# Mutations in an antibody Fv directed at a YncE family protein

The starting design is an antibody Fv with no reliably predicted placement on its target, a YncE family protein from Enterobacteriaceae. All structures and outcomes here are computed rather than measured, with effects on binding inferred from modelled interfaces.

Target, possibly a single domain: MKVPQAQGATDIARDPQTGRLYVASQETNNVVVLDADGKVLADTYIGAGGVSVVWDPLTSQVFAATRAGGTVAVLNKDGKLVANIPMDNTPNNLSAGPDGAVYLVSMYGTTGDKVQTGSVTKITAQK

Starting design: VH: QVQLQQSGADLVRPGASVKLSCTASGFTYNIYFIHWVKQRPEQGLEWIGRINLNNGYTKYAPKFQDKATLTADTSSNTAYLQLSSLTSEDTAVYYCGRFEGDDSWGQGTTLTVSS VL: DIVMTQSQKLMSTSVGDRVSITCKASQIGGIYVAWYQQKPGQSPKPLIYLNYYRHTGVPDRFTGSGSGTDFTLTINNVQSDDLADYFCLQEYSLPATFGAGTKLELK

Predicted structure:
């Protein structure tokens, strides 16, 4: 199946209840939402360099990391952008936990020292 | 919705220092930047810098690197802008703001530097 | 630093018109462009983020567009309440930088 709206696709996540697919793309800088049959339902810009995407089943939300953009985008199940969380590091990979938290692995820290270190950031909803 | 409440107007003498505050509430997530912006009628809007409320890390515009110091108290979700060696050029309205997707601006703090 | 140029300092319009306010970046930085409305004595009001997305409560007659270095805020069916200053912001490259603003006034 070809998805011309997703150039430089880097990652995919699936909602197991609807069969929807969420494709992050590095060159088109978007998340494309597909139905179970591969029909494009949405095409959402998230910022530069989409590199990772996860489905969070507890919140029914999609989290997508942008490397060059330096953010984690949050989309609802229909692909509408609902938040764009800035980072002070270089996002690389996401993982969703069963508790509704999302974990981000970043390539570089922003500590201001000359040694660049990777980091793990826990993203949680606040009241 | 994120709410940003700034400290009240201040009148100070040249050469003094001042510390302005911005208290944030209503975060959706635990990672949050507060930006500071200076507004003067003839100079427009100037970005001073930002601070990460989660870890205290800062970035500054080069013009403000020796004028401004950004700090935060993460337990109270409060960001601070300290301005040093005040001159008449520092007379302005100072805003705090959250940008990048769920933008919000504080109400502004008027600072007057006068002899 | 990226300079954001709003070449139109003042625009005159009538209720019901379509108005396009432009903002030009000095270099290509992607579409990390925001638009704000400001009335006298008030803090800026967010309109558009990431060039395309309206903030909650912003009427759909406000739209953002553009790419490369050329960005546009379009106001369809201008209302008297839309008479304000409008400015752009780029957030691709620090320091973040603002346009000088465009004042929209009634003919």
């Amino acid at each position: 199946m070809k998805v011309p709206q997703a150039q430089g696709a880097t990652d995919i996540a699936r909602d197991p209840q609807t069969g929807r697919l969420y494709v992050a793309s590095q060159e088109t800088n978007n998340v494309v939402v597909l139905d179970a049959d591969g029909k494009v339902l949405a095409d959402t810009y998230i910022g530069a360099g989409g590199v990772s995407v996860v489905w969070d089943p507890l919140t029914s939300q999609v989290f997508a990391a942008t490397r060059a953009g330096g953010t984690v985008a949050v989309l609802n199940k229909d692909g509408k952008l609902v938040a764009n969380i800035p980072m002070d590091n270089t996002p690389n990979n996401l993982s969703a936990g069963p508790d509704g938290a999302v974990y981000l692995v970043s390539m570089y820290g922003t500590t201001g020292d000359k040694v660049q270190t990777g980091s793990v950031t826990k993203i949680t909803a606040q009241k | 919705q994120v709410q940003l409440q700034q400290s009240g107007a201040d009148l100070v003498r040249p050469g003094a220092s001042v510390k302005l505050s911005c208290t944030a509430s209503g975060f959706t997530y635990n990672i949050y930047f507060i930006h500071w912006v200076k507004q003067r009628p003839e100079q427009g809007l100037e970005w001073i810098g930002r601070i990460n409320l989660n870890n205290g890390y800062t970035k500054y515009a080069p013009k403000f690197q020796d004028k401004a110091t950004l700090t935060a108290d993460t337990s109270s979700n409060t960001a601070y802008l300290q301005l040093s060696s005040l001159t008449s050029e520092d007379t302005a309205v100072y805003y705090c703001g959250r940008f990048e997707g769920d933008d919000s601006w504080g109400q502004g703090t008027t600072l007057t530097v006068s002899s | 630093d990226i300079v954001m140029t709003q070449s139109q300092k003042l625009m005159s319009t009538s209720v019901g018109d379509r108005v396009s306010i432009t903002c030009k970046a000095s270099q290509i930085g992607g579409i990390y462009v925001a638009w704000y409305q400001q009335k006298p004595g008030q803090s800026p009001k967010p309109l558009i983020y990431l060039n395309y997305y309206r903030h909650t409560g912003v009427p759909d007659r406000f739209t953002g567009s553009g790419s490369g270095t050329d960005f546009t805020l379009t106001i369809n069916n201008v209302q008297s309440d839309d008479l304000a200053d409008y400015f752009c912001l780029q957030e691709y490259s620090l320091p973040a930088t603002f346009g000088a603003g465009t004042k929209l006034e009634l003919k």

Numbering is sequential along each chain, and binder residues are marked VH or VL. Each step is compared with the baseline, the best design up to that point.

## 1. VH Y29F/VL Y53L

VH Y29F/VL Y53L is expected to hurt, so the starting design remains the baseline. Both mutations remove a hydroxyl, and the second also removes a ring. Neither design docks convincingly, so contacts cannot explain the difference.

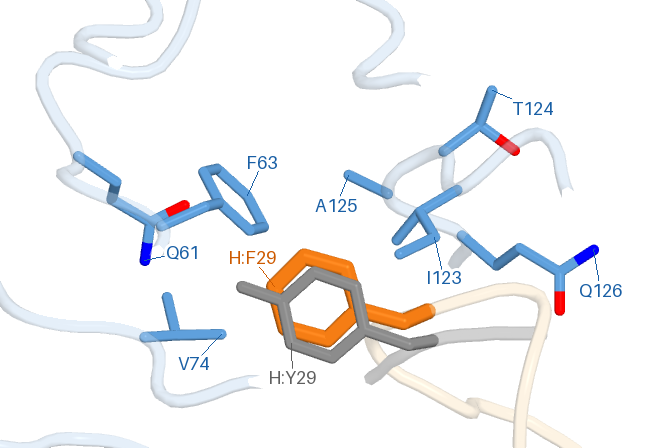
VH Y29F near target F63, V74 and I123, with the old side chain gray, the new one orange and target residues blue. Throughout, dashed lines are the polar contacts of just the one model drawn; the description keeps to bonds found in a majority of the models.

## 2. VL G30N

VL G30N is a predicted gain and becomes the baseline. The Fv now takes a defined position, with the new CDR-L1 asparagine hydrogen-bonding to the backbone of target G69. The amide may give the loop an anchor that glycine cannot offer.

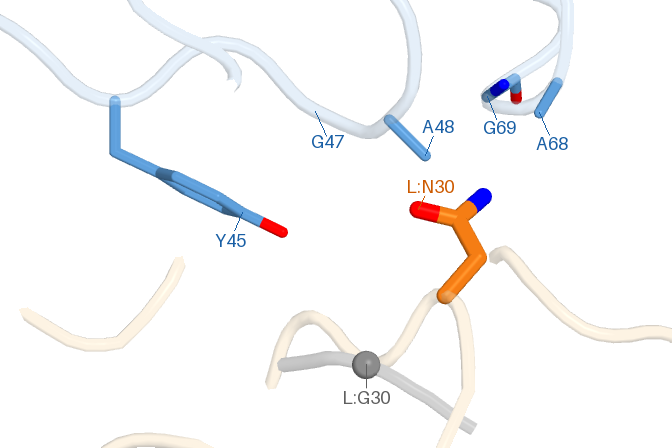
VL G30N beside target A48, A68 and G69.

## 3. VH Y29D

VH Y29D brings a large predicted loss and is dropped. In the baseline, this CDR-H1 tyrosine rests against target V74, I85, I123 and A125; with aspartate, the placement of the Fv becomes uncertain. A short, charged side chain probably covers this hydrophobic patch poorly and is costly to bury.

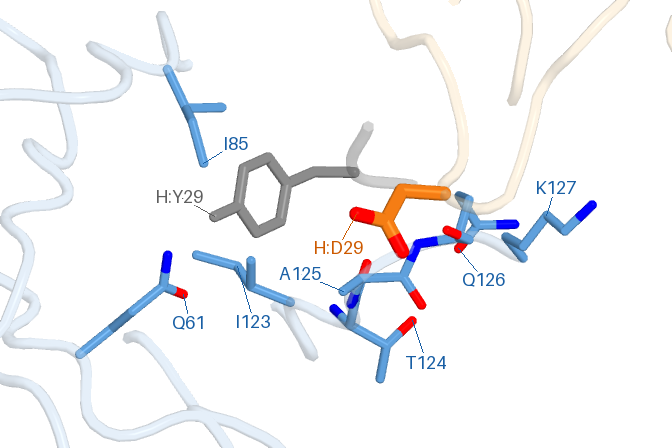
VH Y29D laid onto the baseline pose, near target I85, I123 and A125.

## 4. VH T28E/N30L

VH T28E/N30L is expected to hurt greatly and is discarded. In the baseline, VH T28 and VH N30 pair backbone to backbone with target Q126 and T124, respectively, and the asparagine side chain bonds to the backbone of target K122 and T124. The mutant has no dependable placement. Leucine's inability to make side-chain hydrogen bonds is a plausible cause, though the glutamate may contribute.

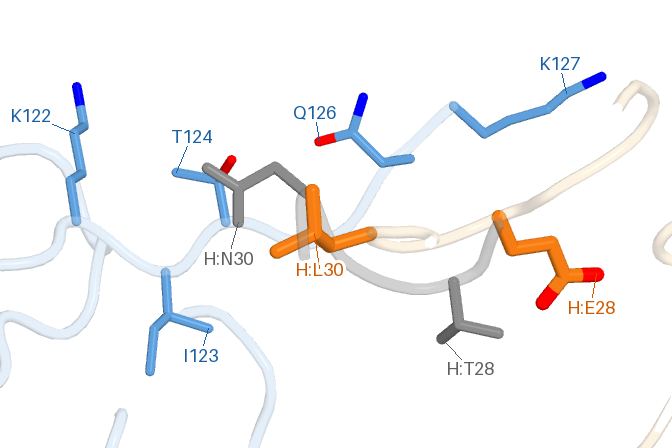
VH T28E/N30L laid onto the baseline pose, beside target K122, T124 and Q126.

## 5. VL Y32D

VL Y32D is expected to help and is kept. The CDR-L1 tyrosine lies against target Y45 and G47 and bonds to the latter's backbone. Aspartate gives up target G47 but keeps touching target Y45 and hydrogen-bonds to it, while VL L50 reaches target I46. The smaller acceptor may allow a closer fit.

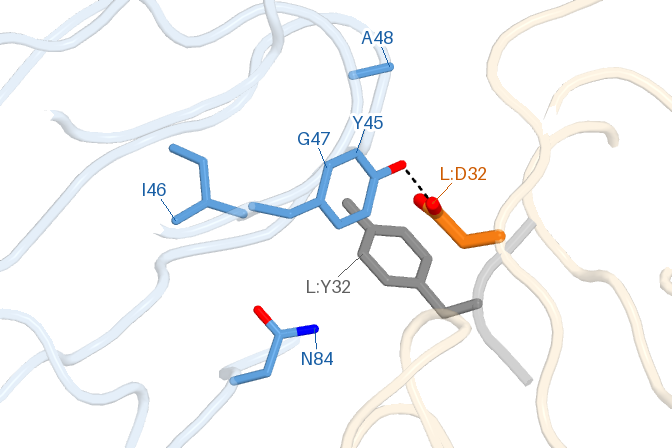
VL Y32D with target Y45, I46 and G47.

## 6. VH F33V/VL L94F

VH F33V/VL L94F gives a predicted gain, and both mutations carry forward. In CDR-H1, phenylalanine spans target P86, M87 and D88, whereas valine meets only the last. Elsewhere, VH Y29 gains target T124 and VH E100 gains target T71, suggesting a small resettling. VL position 94, in CDR-L3, makes no lasting contact either way, but the credit cannot be divided.

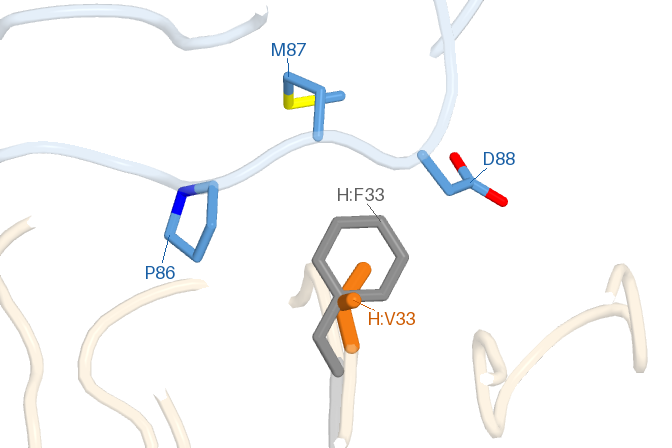
VH F33V beside target P86, M87 and D88.

## 7. VH G101V

A large predicted loss follows VH G101V, which is not kept. The CDR-H3 glycine only grazes target N84, while valine presses on target A83 and N84. Neighbouring VH E100 trades its backbone hydrogen bond to target N84 for a side-chain one, and VL N30 leaves target A48. Despite the new contacts, the added bulk probably distorts a closely fitted loop.

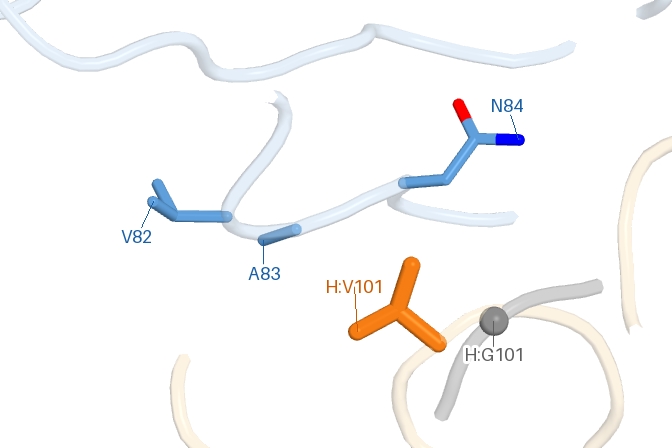
VH G101V against target V82, A83 and N84.

## 8. VH F27Y/VL L50I

VH F27Y/VL L50I is expected to hurt, and the baseline stands. Either ring at VH position 27 just brushes target Q126, and the CDR-L2 isoleucine meets target Y45 and I46 as leucine does. Some contacts appear elsewhere, so the loss has no evident explanation at the interface.

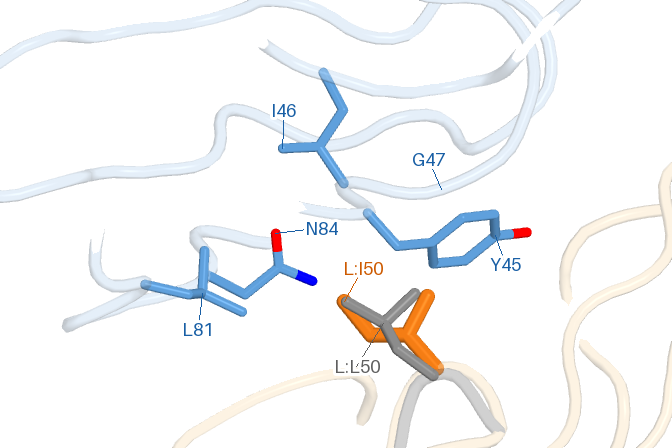
VL L50I near target Y45 and I46.

## 9. VH Y57I/VL Y92H

VH Y57I/VL Y92H yields a predicted gain and joins the baseline. The CDR-H2 isoleucine exchanges a marginal contact with target D88 for packing against target Y108, whose ring suits a nonpolar partner. In CDR-L3, histidine touches target G69 in place of target A48 and A68. VH R50 and VL D32 gain hydrogen bonds to the backbones of target D88 and A48, respectively. Either mutation could be responsible.

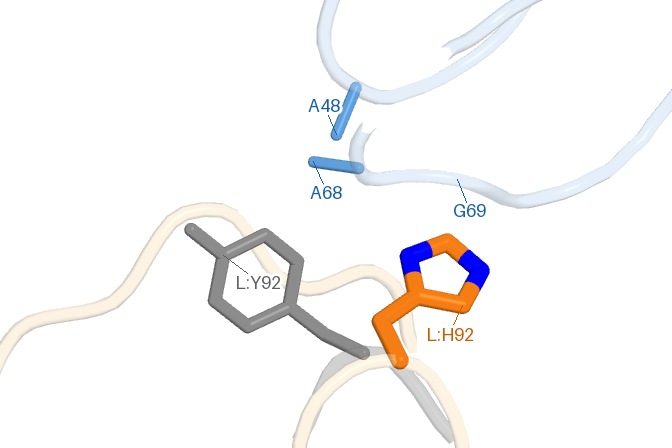
VL Y92H with target A48, A68 and G69.

## 10. VH R98K/VL D32E

VH R98K/VL D32E is a predicted loss and is set aside. Glutamate preserves the aspartate's bonds to target Y45 and A48, but the CDR-H3 lysine loses the arginine's packing against target P86. VH contacts with target D88 and T124 also thin out. Conserving charge appears insufficient at one or both positions.

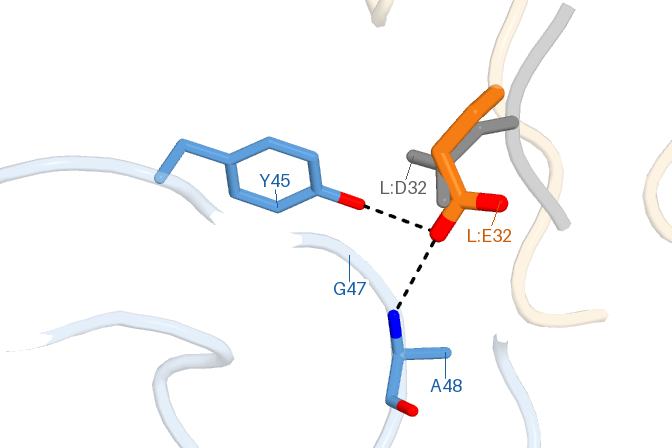
VL D32E beside target Y45, G47 and A48.

## 11. VH D102I/VL Y53N

VH D102I/VL Y53N is expected to hurt substantially and is rejected. The CDR-L2 tyrosine bonds to the backbone of target Y45 and leans on target L81; asparagine scarcely reaches either. In CDR-H3, isoleucine loses a faint contact with target N84. Lost reach in VL is a reasonable explanation, but its effect is not isolated.

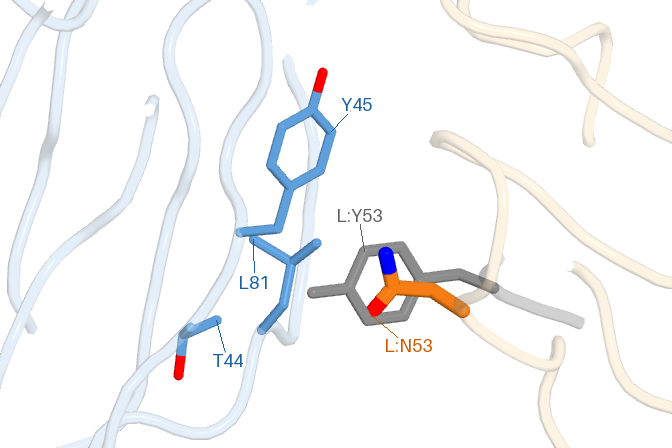
VL Y53N near target T44, Y45 and L81.

## 12. VH N55T

VH N55T is predicted to be about neutral, leaving the baseline unchanged. The CDR-H2 asparagine skims target D88 and Y108, and threonine skims only the former. Hydrogen bonds from VH N30 to the target T124 side chain, VH R50 to the target D88 backbone and VL N30 to target N29 disappear, suggesting that they are not essential.

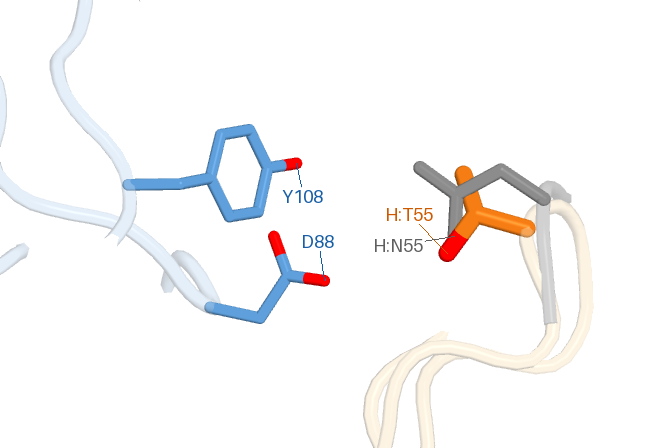
VH N55T with target D88 and Y108.

## 13. VH N52Q/VL Y52R

VH N52Q/VL Y52R produces a predicted loss and is dropped. The CDR-H2 glutamine still touches target D88 but lacks the asparagine's hydrogen bond to it, perhaps because the longer side chain misplaces the amide. The CDR-L2 arginine lies against target Y45 as tyrosine does, though it may share the blame.

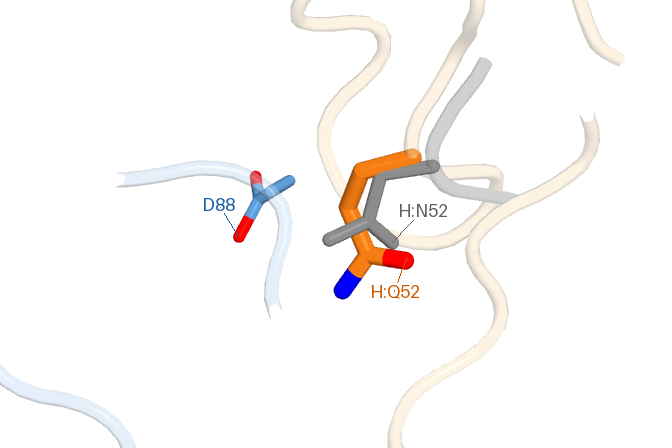
VH N52Q beside target D88.

## 14. VH I31V/VL Y53K

Little change is expected from VH I31V/VL Y53K, and the baseline stays. Valine retains the CDR-H1 contacts with target I85 and M87. Lysine still rests on target L81 and bonds to its backbone, while VL Y52 takes over the bond to the target Y45 backbone. This rearrangement may compensate for the missing tyrosine.

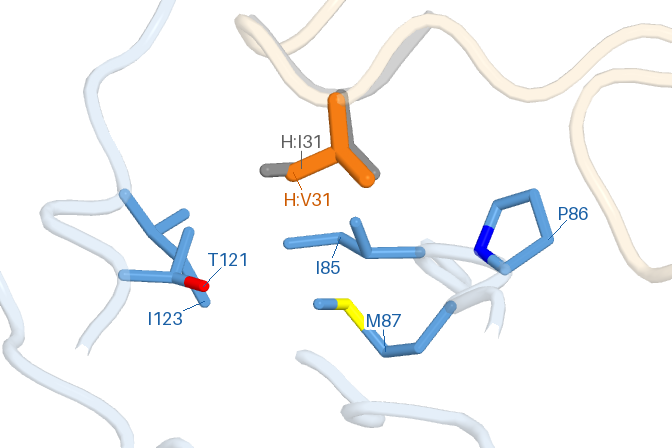
VH I31V near target I85, M87 and I123.

## 15. VH Y32N

VH Y32N is expected to hurt and is not adopted. The CDR-H1 tyrosine hydrogen-bonds to target Q126, whereas asparagine makes no persistent contact, probably because it is too short to span the gap.

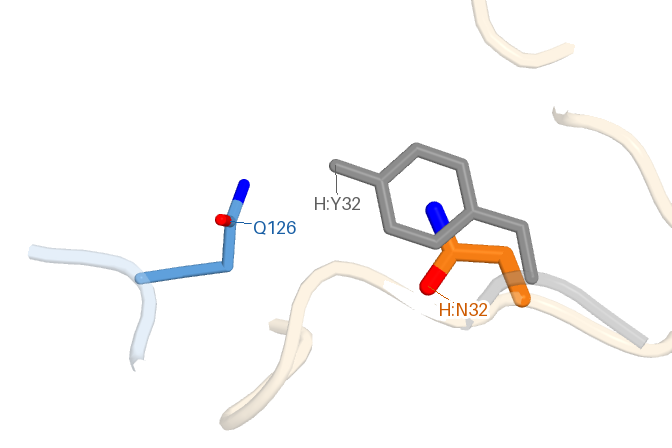
VH Y32N with target Q126.

## 16. VH Y32N/VL N30L

VH Y32N/VL N30L is a large predicted loss, and the baseline holds. The bond to target Q126 again disappears. Leucine keeps the contact with target A48 but cannot bond to target N29, and VH I31 loses target M87. Comparison with step 15 suggests that leucine adds to the damage, although step 12 argues that the missing bond to target N29 is not the whole reason.

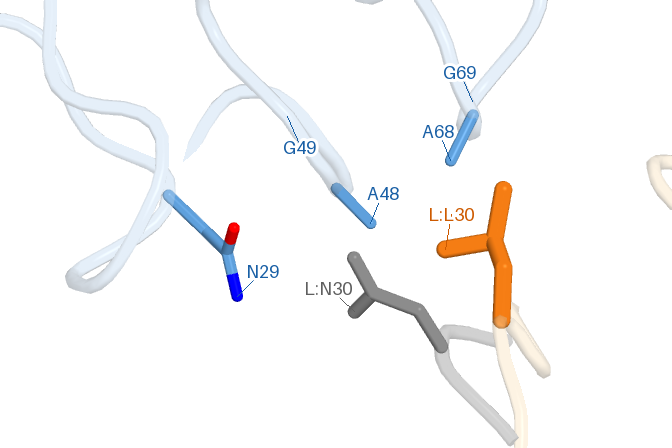
VL N30L near target N29, A48 and G69.

## The final design and what the target wants

The best design is the baseline set in step 9, carrying VH F33V/Y57I and VL G30N/Y32D/Y92H/L94F. It is a large predicted gain over the start, with an interface modelled at moderate confidence.

Final design: VH: QVQLQQSGADLVRPGASVKLSCTASGFTYNIYVIHWVKQRPEQGLEWIGRINLNNGITKYAPKFQDKATLTADTSSNTAYLQLSSLTSEDTAVYYCGRFEGDDSWGQGTTLTVSS VL: DIVMTQSQKLMSTSVGDRVSITCKASQIGNIDVAWYQQKPGQSPKPLIYLNYYRHTGVPDRFTGSGSGTDFTLTINNVQSDDLADYFCLQEHSFPATFGAGTKLELK

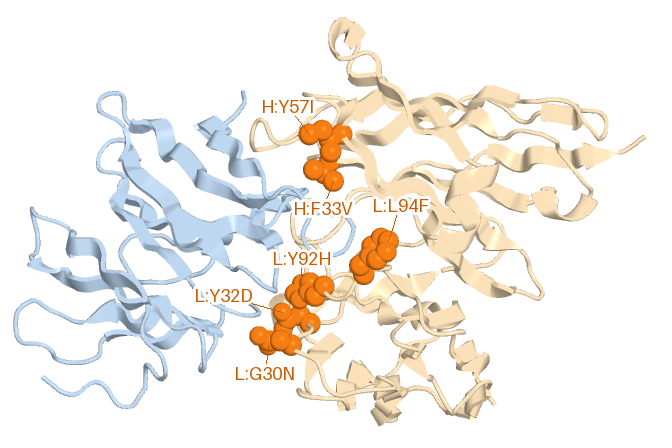
The final complex, with the target pale blue, the binder pale orange and side chains that differ from the start as orange spheres.

The predictions favor an interface built around CDR-H1. VH Y29 lays a large aromatic side chain over target F63, V74, I85 and I123, while a branched aliphatic residue at VH position 31 covers target I85 and M87. VH T28 and VH N30 pair with the target backbone, and VH Y32 reaches target Q126. Around target D88 and P86, the favored designs keep VH N52 for hydrogen bonding and VH R98 for packing.

In VL, the predictions favor short polar side chains at positions 30 and 32, facing the target surface around Y45 and A48, and apparently a residue at VL position 53 long enough to reach target L81. VH F33V/VL L94F and VH Y57I/VL Y92H are supported only as pairs.

The clearest changes to avoid are aspartate at VH position 29, valine in place of VH G101 and shortening VH Y32 to asparagine. Paired mutations also argue against leucine at position 30 of either binder chain.